Client: The target is a ubiquitin-like domain-containing protein from Pseudomonas.

Target sequence: MIIHIELLLGDKFDLDVESSDLISDVKAKIHEKIKDKTSNSIPRQRLIFAGKGLEDGRSLADYSIKEDSTLTLVLKPLDGPISP

Starting minibinder sequence: QIRRLRRRAVRYAKREVGRNYRLLGVRVMELWELGPGGIESWLIFIVALQDPDRLGVVSVLDLFANVETREIFLAQRREVPASSRHLQRFLRSQ

Co-folded model of the target and the binder:
Amino acid sequence: MIIHIELLLGDKFDLDVESSDLISDVKAKIHEKIKDKTSNSIPRQRLIFAGKGLEDGRSLADYSIKEDSTLTLVLKPLDGPISP
Amino acid sequence: QIRRLRRRAVRYAKREVGRNYRLLGVRVMELWELGPGGIESWLIFIVALQDPDRLGVVSVLDLFANVETREIFLAQRREVPASSRHLQRFLRSQ
């Protein structure tokens, strides 16, 4: 099935997935698709659906993610805070 | 609480790019995730700023704020053409 990955400014790309794919599988597919375009290591990736951060060990089916669903990708910082 | 974290996020964004930059817009989204000590709540601020002397480009910063600790992290800074359709759509939602 095809899902959409949306970046924070609204840029999108499509991803071919299965409902049985784990969130970790989806993150690996994202990494391969955009690794040459941005510094997107897998530990930085956070996927958001319906306001909820998706857990690596769960499947797309566990979140009721279907054909043409849109997930938001954000890249969490690995560096320390800029302010207390 | 969101208003205070928003003000701090904008202040840090201006410090990063230059205090003369003009704020064009702020978008916020929420992220809940399971961490080592339980559920962590984050606010993600997308801050668009512009040097008034360079109107062809907009700086967009993604800032993560931990709601409990109030720590703020800079995730990304991008320079985006002012003509970008995605940026224009973002600014219209302000």

Consultant: Every structure here, and every verdict on whether a substitution strengthens, weakens or preserves binding, is computed rather than measured.

Client: The first round changes the binder's L to F at position 31, in strand 1. What happens?

Consultant: Predicted binding is greatly improved, and this becomes the running best. L31 lies against the target's R46 and I48, whereas F31 keeps only I48. Next door, binder W32 gains a backbone hydrogen bond with target G51 and contact with K52, while binder R15 bonds to the backbone of target S83. The flat ring may seat this strand better against the target's loop.

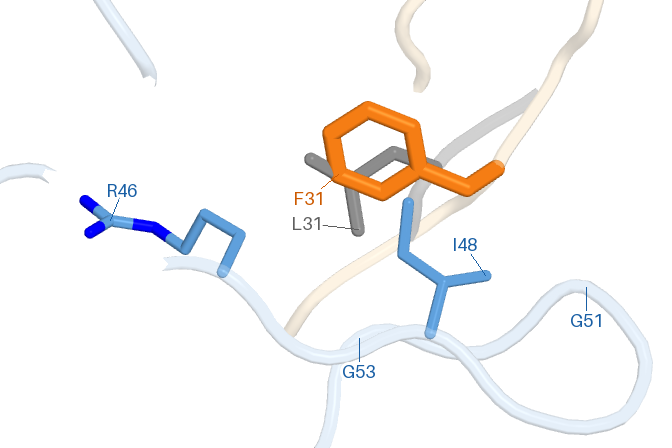
L to F at position 31, with the old side chain gray, the new one orange, and target R46, I48, G51 and G53 blue. These views use one predicted model apiece and draw its polar contacts as dashes; some don't hold up in repeat predictions, and the text doesn't count them.

Client: What about Y to W at position 12, in helix 1?

Consultant: Predicted binding is essentially unchanged, so Y12 stays. Tyrosine touches the target's I82, S83 and P84, and tryptophan only I82. The salt bridge from binder E40 to target K76 and the bond from binder R15 to target S83 also go, suggesting that these contacts are dispensable.

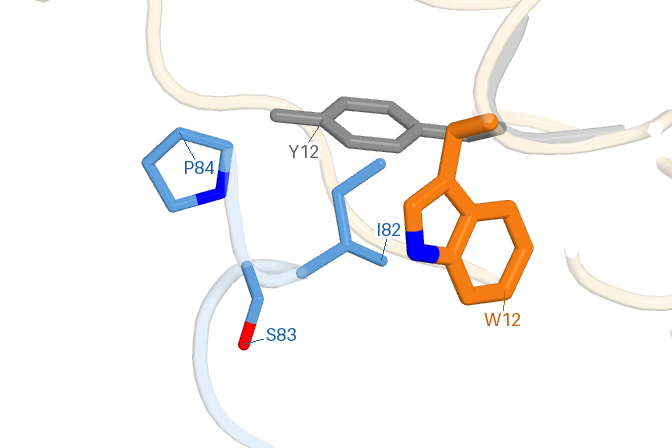
Y to W at position 12, beside target I82, S83 and P84.

Client: And F to N at position 31?

Consultant: That is a large predicted loss, and F31 is kept. Asparagine only grazes target R46 and I48, where the ring rests firmly on I48. Binder W32 loses its backbone pairing with target G51 and G53, and new hydrogen bonds elsewhere apparently cannot compensate. This supports the idea that the ring positions its neighbor.

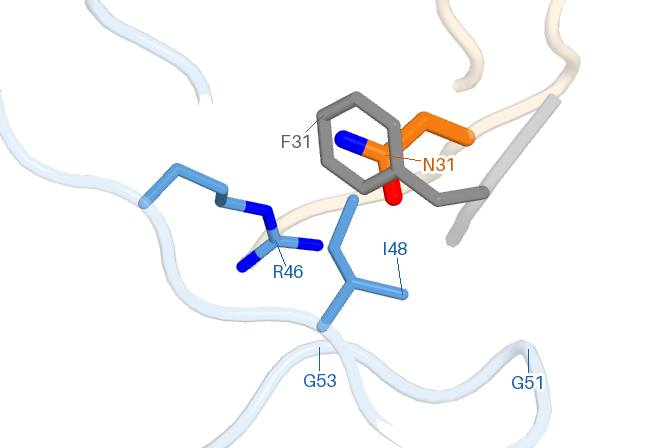
F to N at position 31, with target R46, I48, G51 and G53.

Client: In strand 4, how does F to I at position 73 fare?

Consultant: It is expected to hurt, so F73 remains. The ring spans P77, G80 and P81 in the target's tail, but isoleucine reaches only P77, and binder Y12 loses touch with target I82 and P84. Aromatic faces stack well on proline and glycine, which a branched side chain probably cannot imitate.

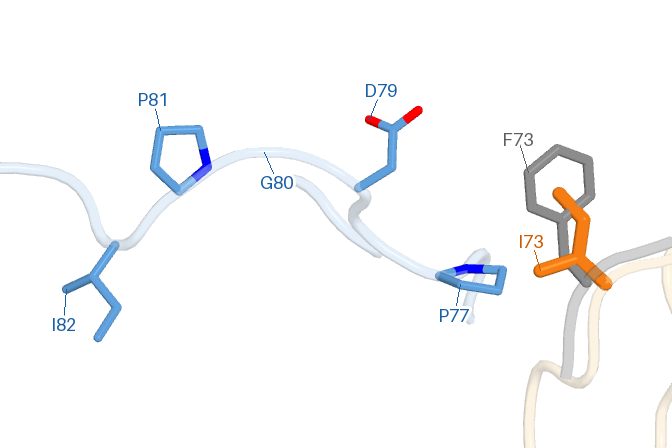
F to I at position 73, near target P77, G80 and P81.

Client: What comes of F to W at position 64, in strand 3?

Consultant: It is expected to enhance affinity, and W64 joins F31 in the running best. Tryptophan retains phenylalanine's contacts with target V74, L75, K76 and P77 and extends to R46. The broader ring seems to cover enough extra surface to outweigh the lost salt bridges from binder E33 and E40 to target K76.

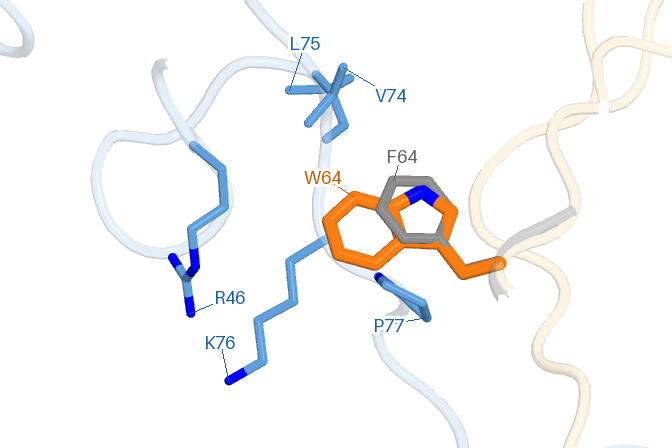
F to W at position 64, among target R46, V74, L75, K76 and P77.

Client: The next round pairs I to T at position 46, in strand 2, with I to V at position 72, in strand 4. The result?

Consultant: A predicted gain, and both are carried forward. Binder I46 rests on target L8, while T46 only brushes L8 and L9. V72 keeps the backbone pairing with target I82 but gives up packing against it, and binder L74 takes up that contact. These shifts do not clearly explain the gain, and neither substitution can be credited alone.

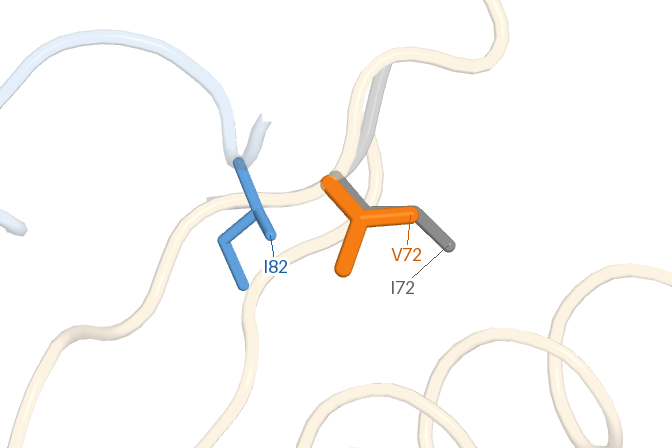
I to V at position 72, next to target I82.

Client: How about L to I at position 34, in strand 1, with F to Y at position 73?

Consultant: Predicted binding holds about level, and neither is adopted. I34 settles against target E55, which leucine hardly reaches. Y73 covers target P77, G80 and P81 just as phenylalanine does, consistent with the ring being what matters.

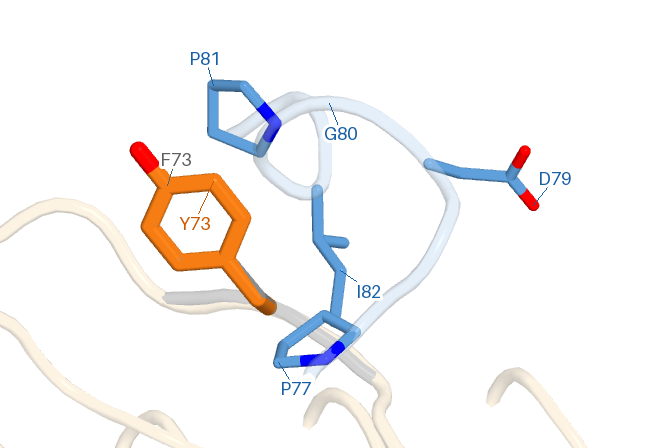
F to Y at position 73, alongside target P77, G80 and P81.

Client: In helix 2, what does H to D at position 86 do?

Consultant: It makes little predicted difference, so H86 stays. Histidine touches target G10 and D11; aspartate keeps only D11 and brings like charges together. Any repulsion appears cheap, perhaps because water screens it.

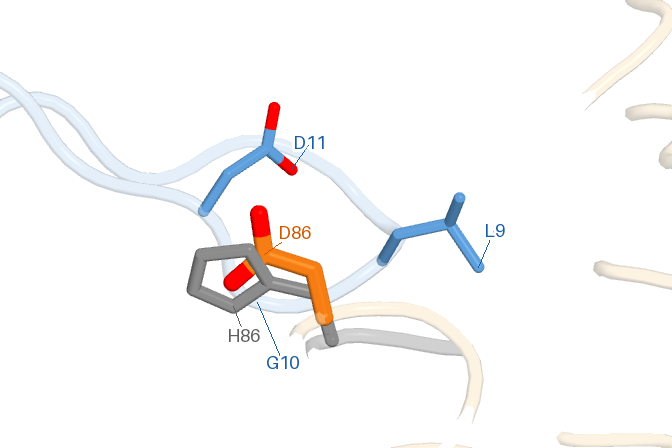
H to D at position 86, with target L9, G10 and D11.

Client: And V to F at position 72?

Consultant: Expected affinity is about the same, and V72 is retained. Phenylalanine adds packing on target I82 while binder L74 loses it, so one contact may simply replace the other. The backbone hydrogen bond to I82 persists with either side chain.

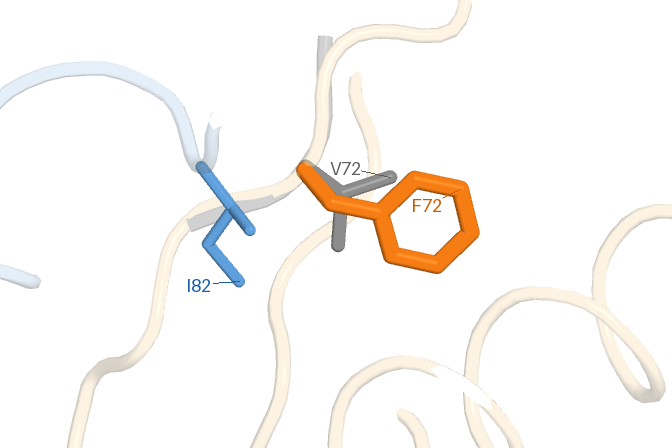
V to F at position 72, beside target I82.

Client: What about E to A at position 30, in strand 1?

Consultant: Predicted binding is effectively unchanged, and the running best stands. Both residues only skim target G51, so removing the charge probably takes little from the interface.

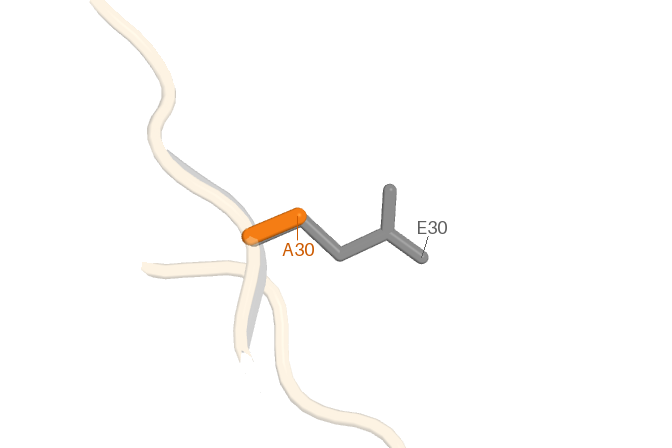
E to A at position 30, with no target residue close enough to draw.

Client: And E to H at position 30?

Consultant: That is expected neither to help nor to hurt, and E30 stays. Histidine makes the same glancing approach to target G51 as glutamate. Although adjacent to F31, this side chain seems to have little role in recognition.

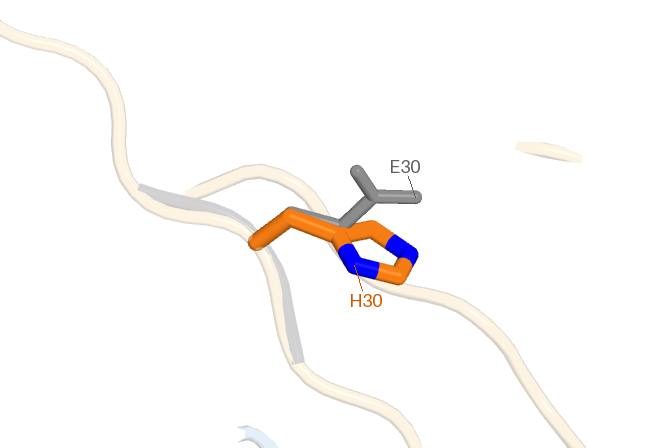
E to H at position 30, with no target residue near enough to show.

Client: Suppose Y to Q at position 12 comes with F to L at position 31?

Consultant: Predicted binding is sharply reduced, and neither is kept. Q12 still touches target I82. L31 holds target I48 but lacks the G51 contact that F31 now makes, and binder R15 loses its bonds to the backbone of target S83 and P84. The first round makes position 31 the likelier cause, though a contribution from Q12 cannot be excluded.

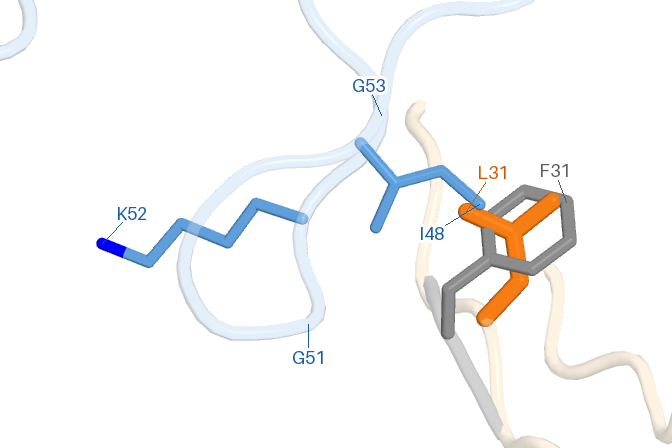
F to L at position 31, with target I48, G51, K52 and G53.

Client: What of L to Y at position 63, in strand 3, together with F to Y at position 73?

Consultant: The pair is predicted to be roughly neutral and is left out. Y63 leans on target I82, which leucine scarcely meets, but binder L74 loses its own contact there, suggesting another even trade. Y73 again preserves the ring's coverage of target P77, G80 and P81.

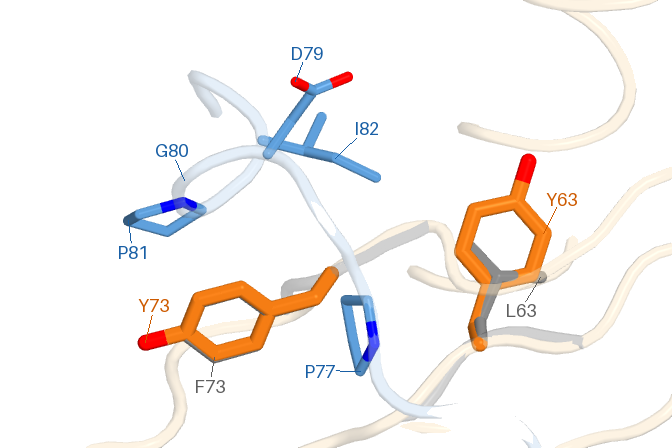
F to Y at position 73 and L to Y at position 63, near target P77, G80, P81 and I82.

Client: And Y to L at position 12 with V to F at position 72?

Consultant: There is no clear predicted gain or loss, so Y12 and V72 remain. L12 keeps tyrosine's contact with target I82 and adds S83. F72 retains the pairing with I82 and adds a backbone bond to S83, while binder R15 switches from target S83 and P84 to I82. The tail's tip apparently accepts several arrangements.

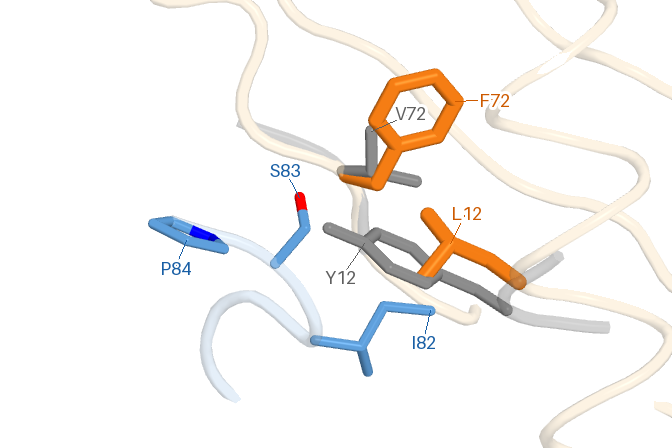
Y to L at position 12 and V to F at position 72, with target I82, S83 and P84.

Client: How does H to R at position 86 do?

Consultant: Predicted binding is much as before, and H86 is kept. Arginine forms a salt bridge with target D11 but drops histidine's contact with G10, and binder L74 leaves target I82. Since neither charge at position 86 moves the outcome, pairing with D11 seems to count for little.

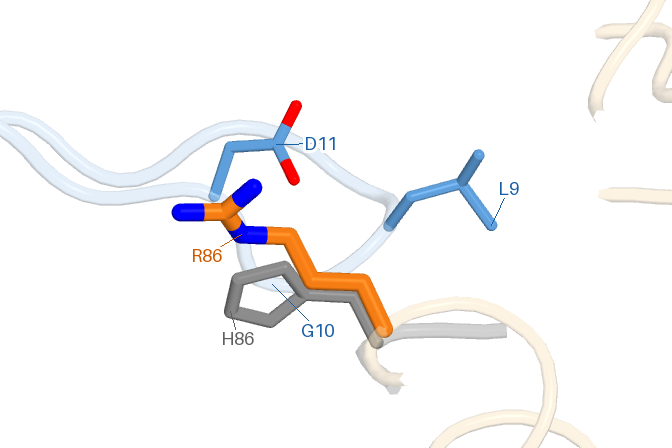
H to R at position 86, beside target L9, G10 and D11.

Client: What about E to I at position 71, in strand 4?

Consultant: It is expected to reduce affinity, so E71 stays. Both side chains lie against target P81, but binder R15 loses its bonds to target S83 and P84. Those bonds also vanish in neutral rounds, so the contacts leave this unexplained. Glutamate may simply suit a partly exposed site better.

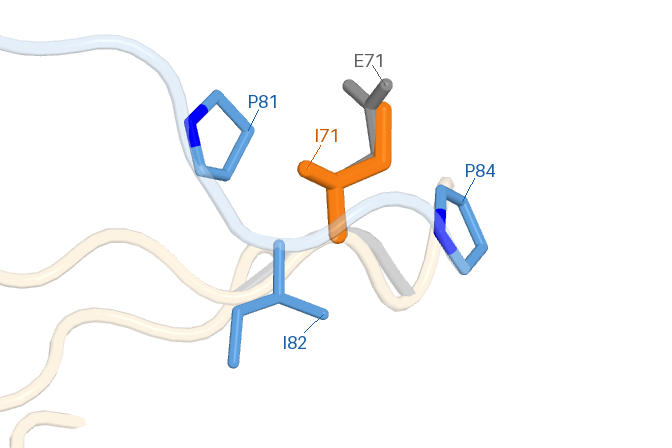
E to I at position 71, with target P81, I82 and P84.

Client: And F to T at position 31?

Consultant: A predicted loss, which leaves F31 in place. Threonine still touches target I48 and hydrogen bonds to R46 and the backbone of G51. However, the ring's packing on G51 goes, and binder M29 loses target I48. The new polar contacts seem only a partial replacement for an aromatic face.

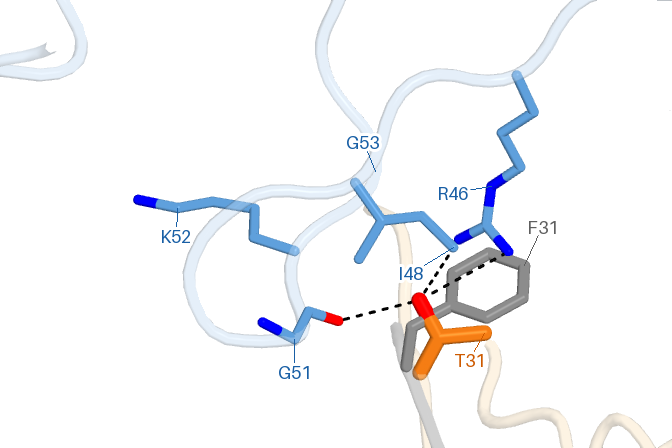
F to T at position 31, among target R46, I48, G51, K52 and G53.

Client: What follows from F to V at position 73?

Consultant: Predicted binding is reduced, and F73 is retained. Like isoleucine, valine keeps target P77 but misses G80 and P81. Binder Y12 and R15 also lose their holds on the tail, so the ring may help arrange that whole stretch.

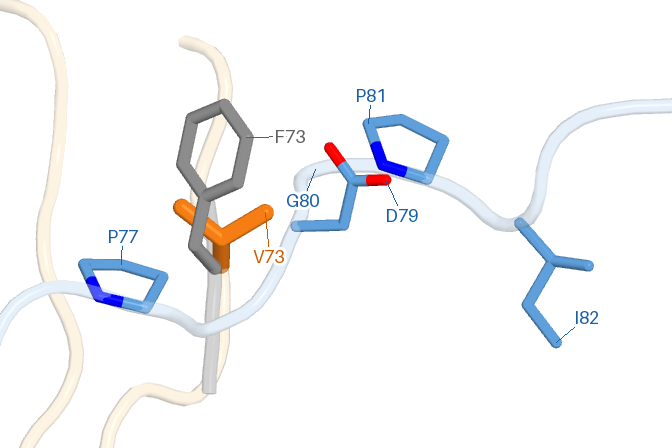
F to V at position 73, near target P77, G80 and P81.

Client: In strand 3, how about V to W at position 60 with L to I at position 63?

Consultant: Together they are expected to hurt, and neither is adopted. W60 touches target L9 as valine does, while I63 loses leucine's faint contact with target I82. Binder H86 gains a hydrogen bond to target D11, but binder D62 and W64 lose target L8 and R46 respectively. The bulky tryptophan may push the sheet away, though its effect is not isolated.

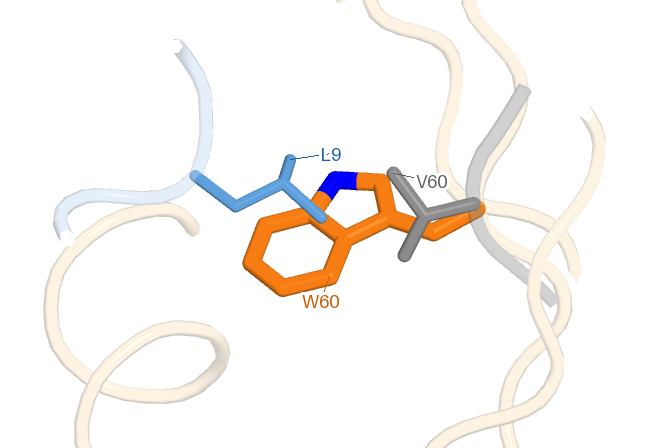
V to W at position 60, next to target L9.

Client: Which design is best overall?

Consultant: The one combining L to F at position 31, I to T at position 46, F to W at position 64 and I to V at position 72. Its predicted binding is greatly improved over the start, and its interface is modelled with confidence.

Final sequence: QIRRLRRRAVRYAKREVGRNYRLLGVRVMEFWELGPGGIESWLIFTVALQDPDRLGVVSVLDLWANVETREVFLAQRREVPASSRHLQRFLRSQ

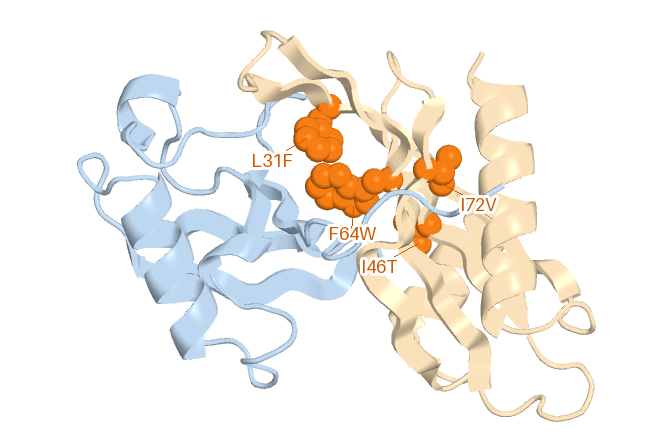
The whole final complex, with the target pale blue, the binder pale orange and side chains that differ from the start as orange spheres.

Client: So what does this target want from a binder?

Consultant: The predictions favor a sheet presenting aromatic rings: F31 against target I48 and G51, W64 across target R46 and V74 through P77, and F or Y at position 73 over target P77, G80 and P81. Backbone pairing accompanies them, from binder W32 to target G51 and G53, and from binder V72 to target I82. They also favor T46 and V72 as a pair, and glutamate over isoleucine at position 71.

Binder positions 12, 30 and 86 look tolerant, and extra packing on target I82 or a salt bridge to target D11 brings no expected benefit. The predictions argue against aliphatic or small polar residues at position 31, branched aliphatic ones at position 73, and W60 combined with I63.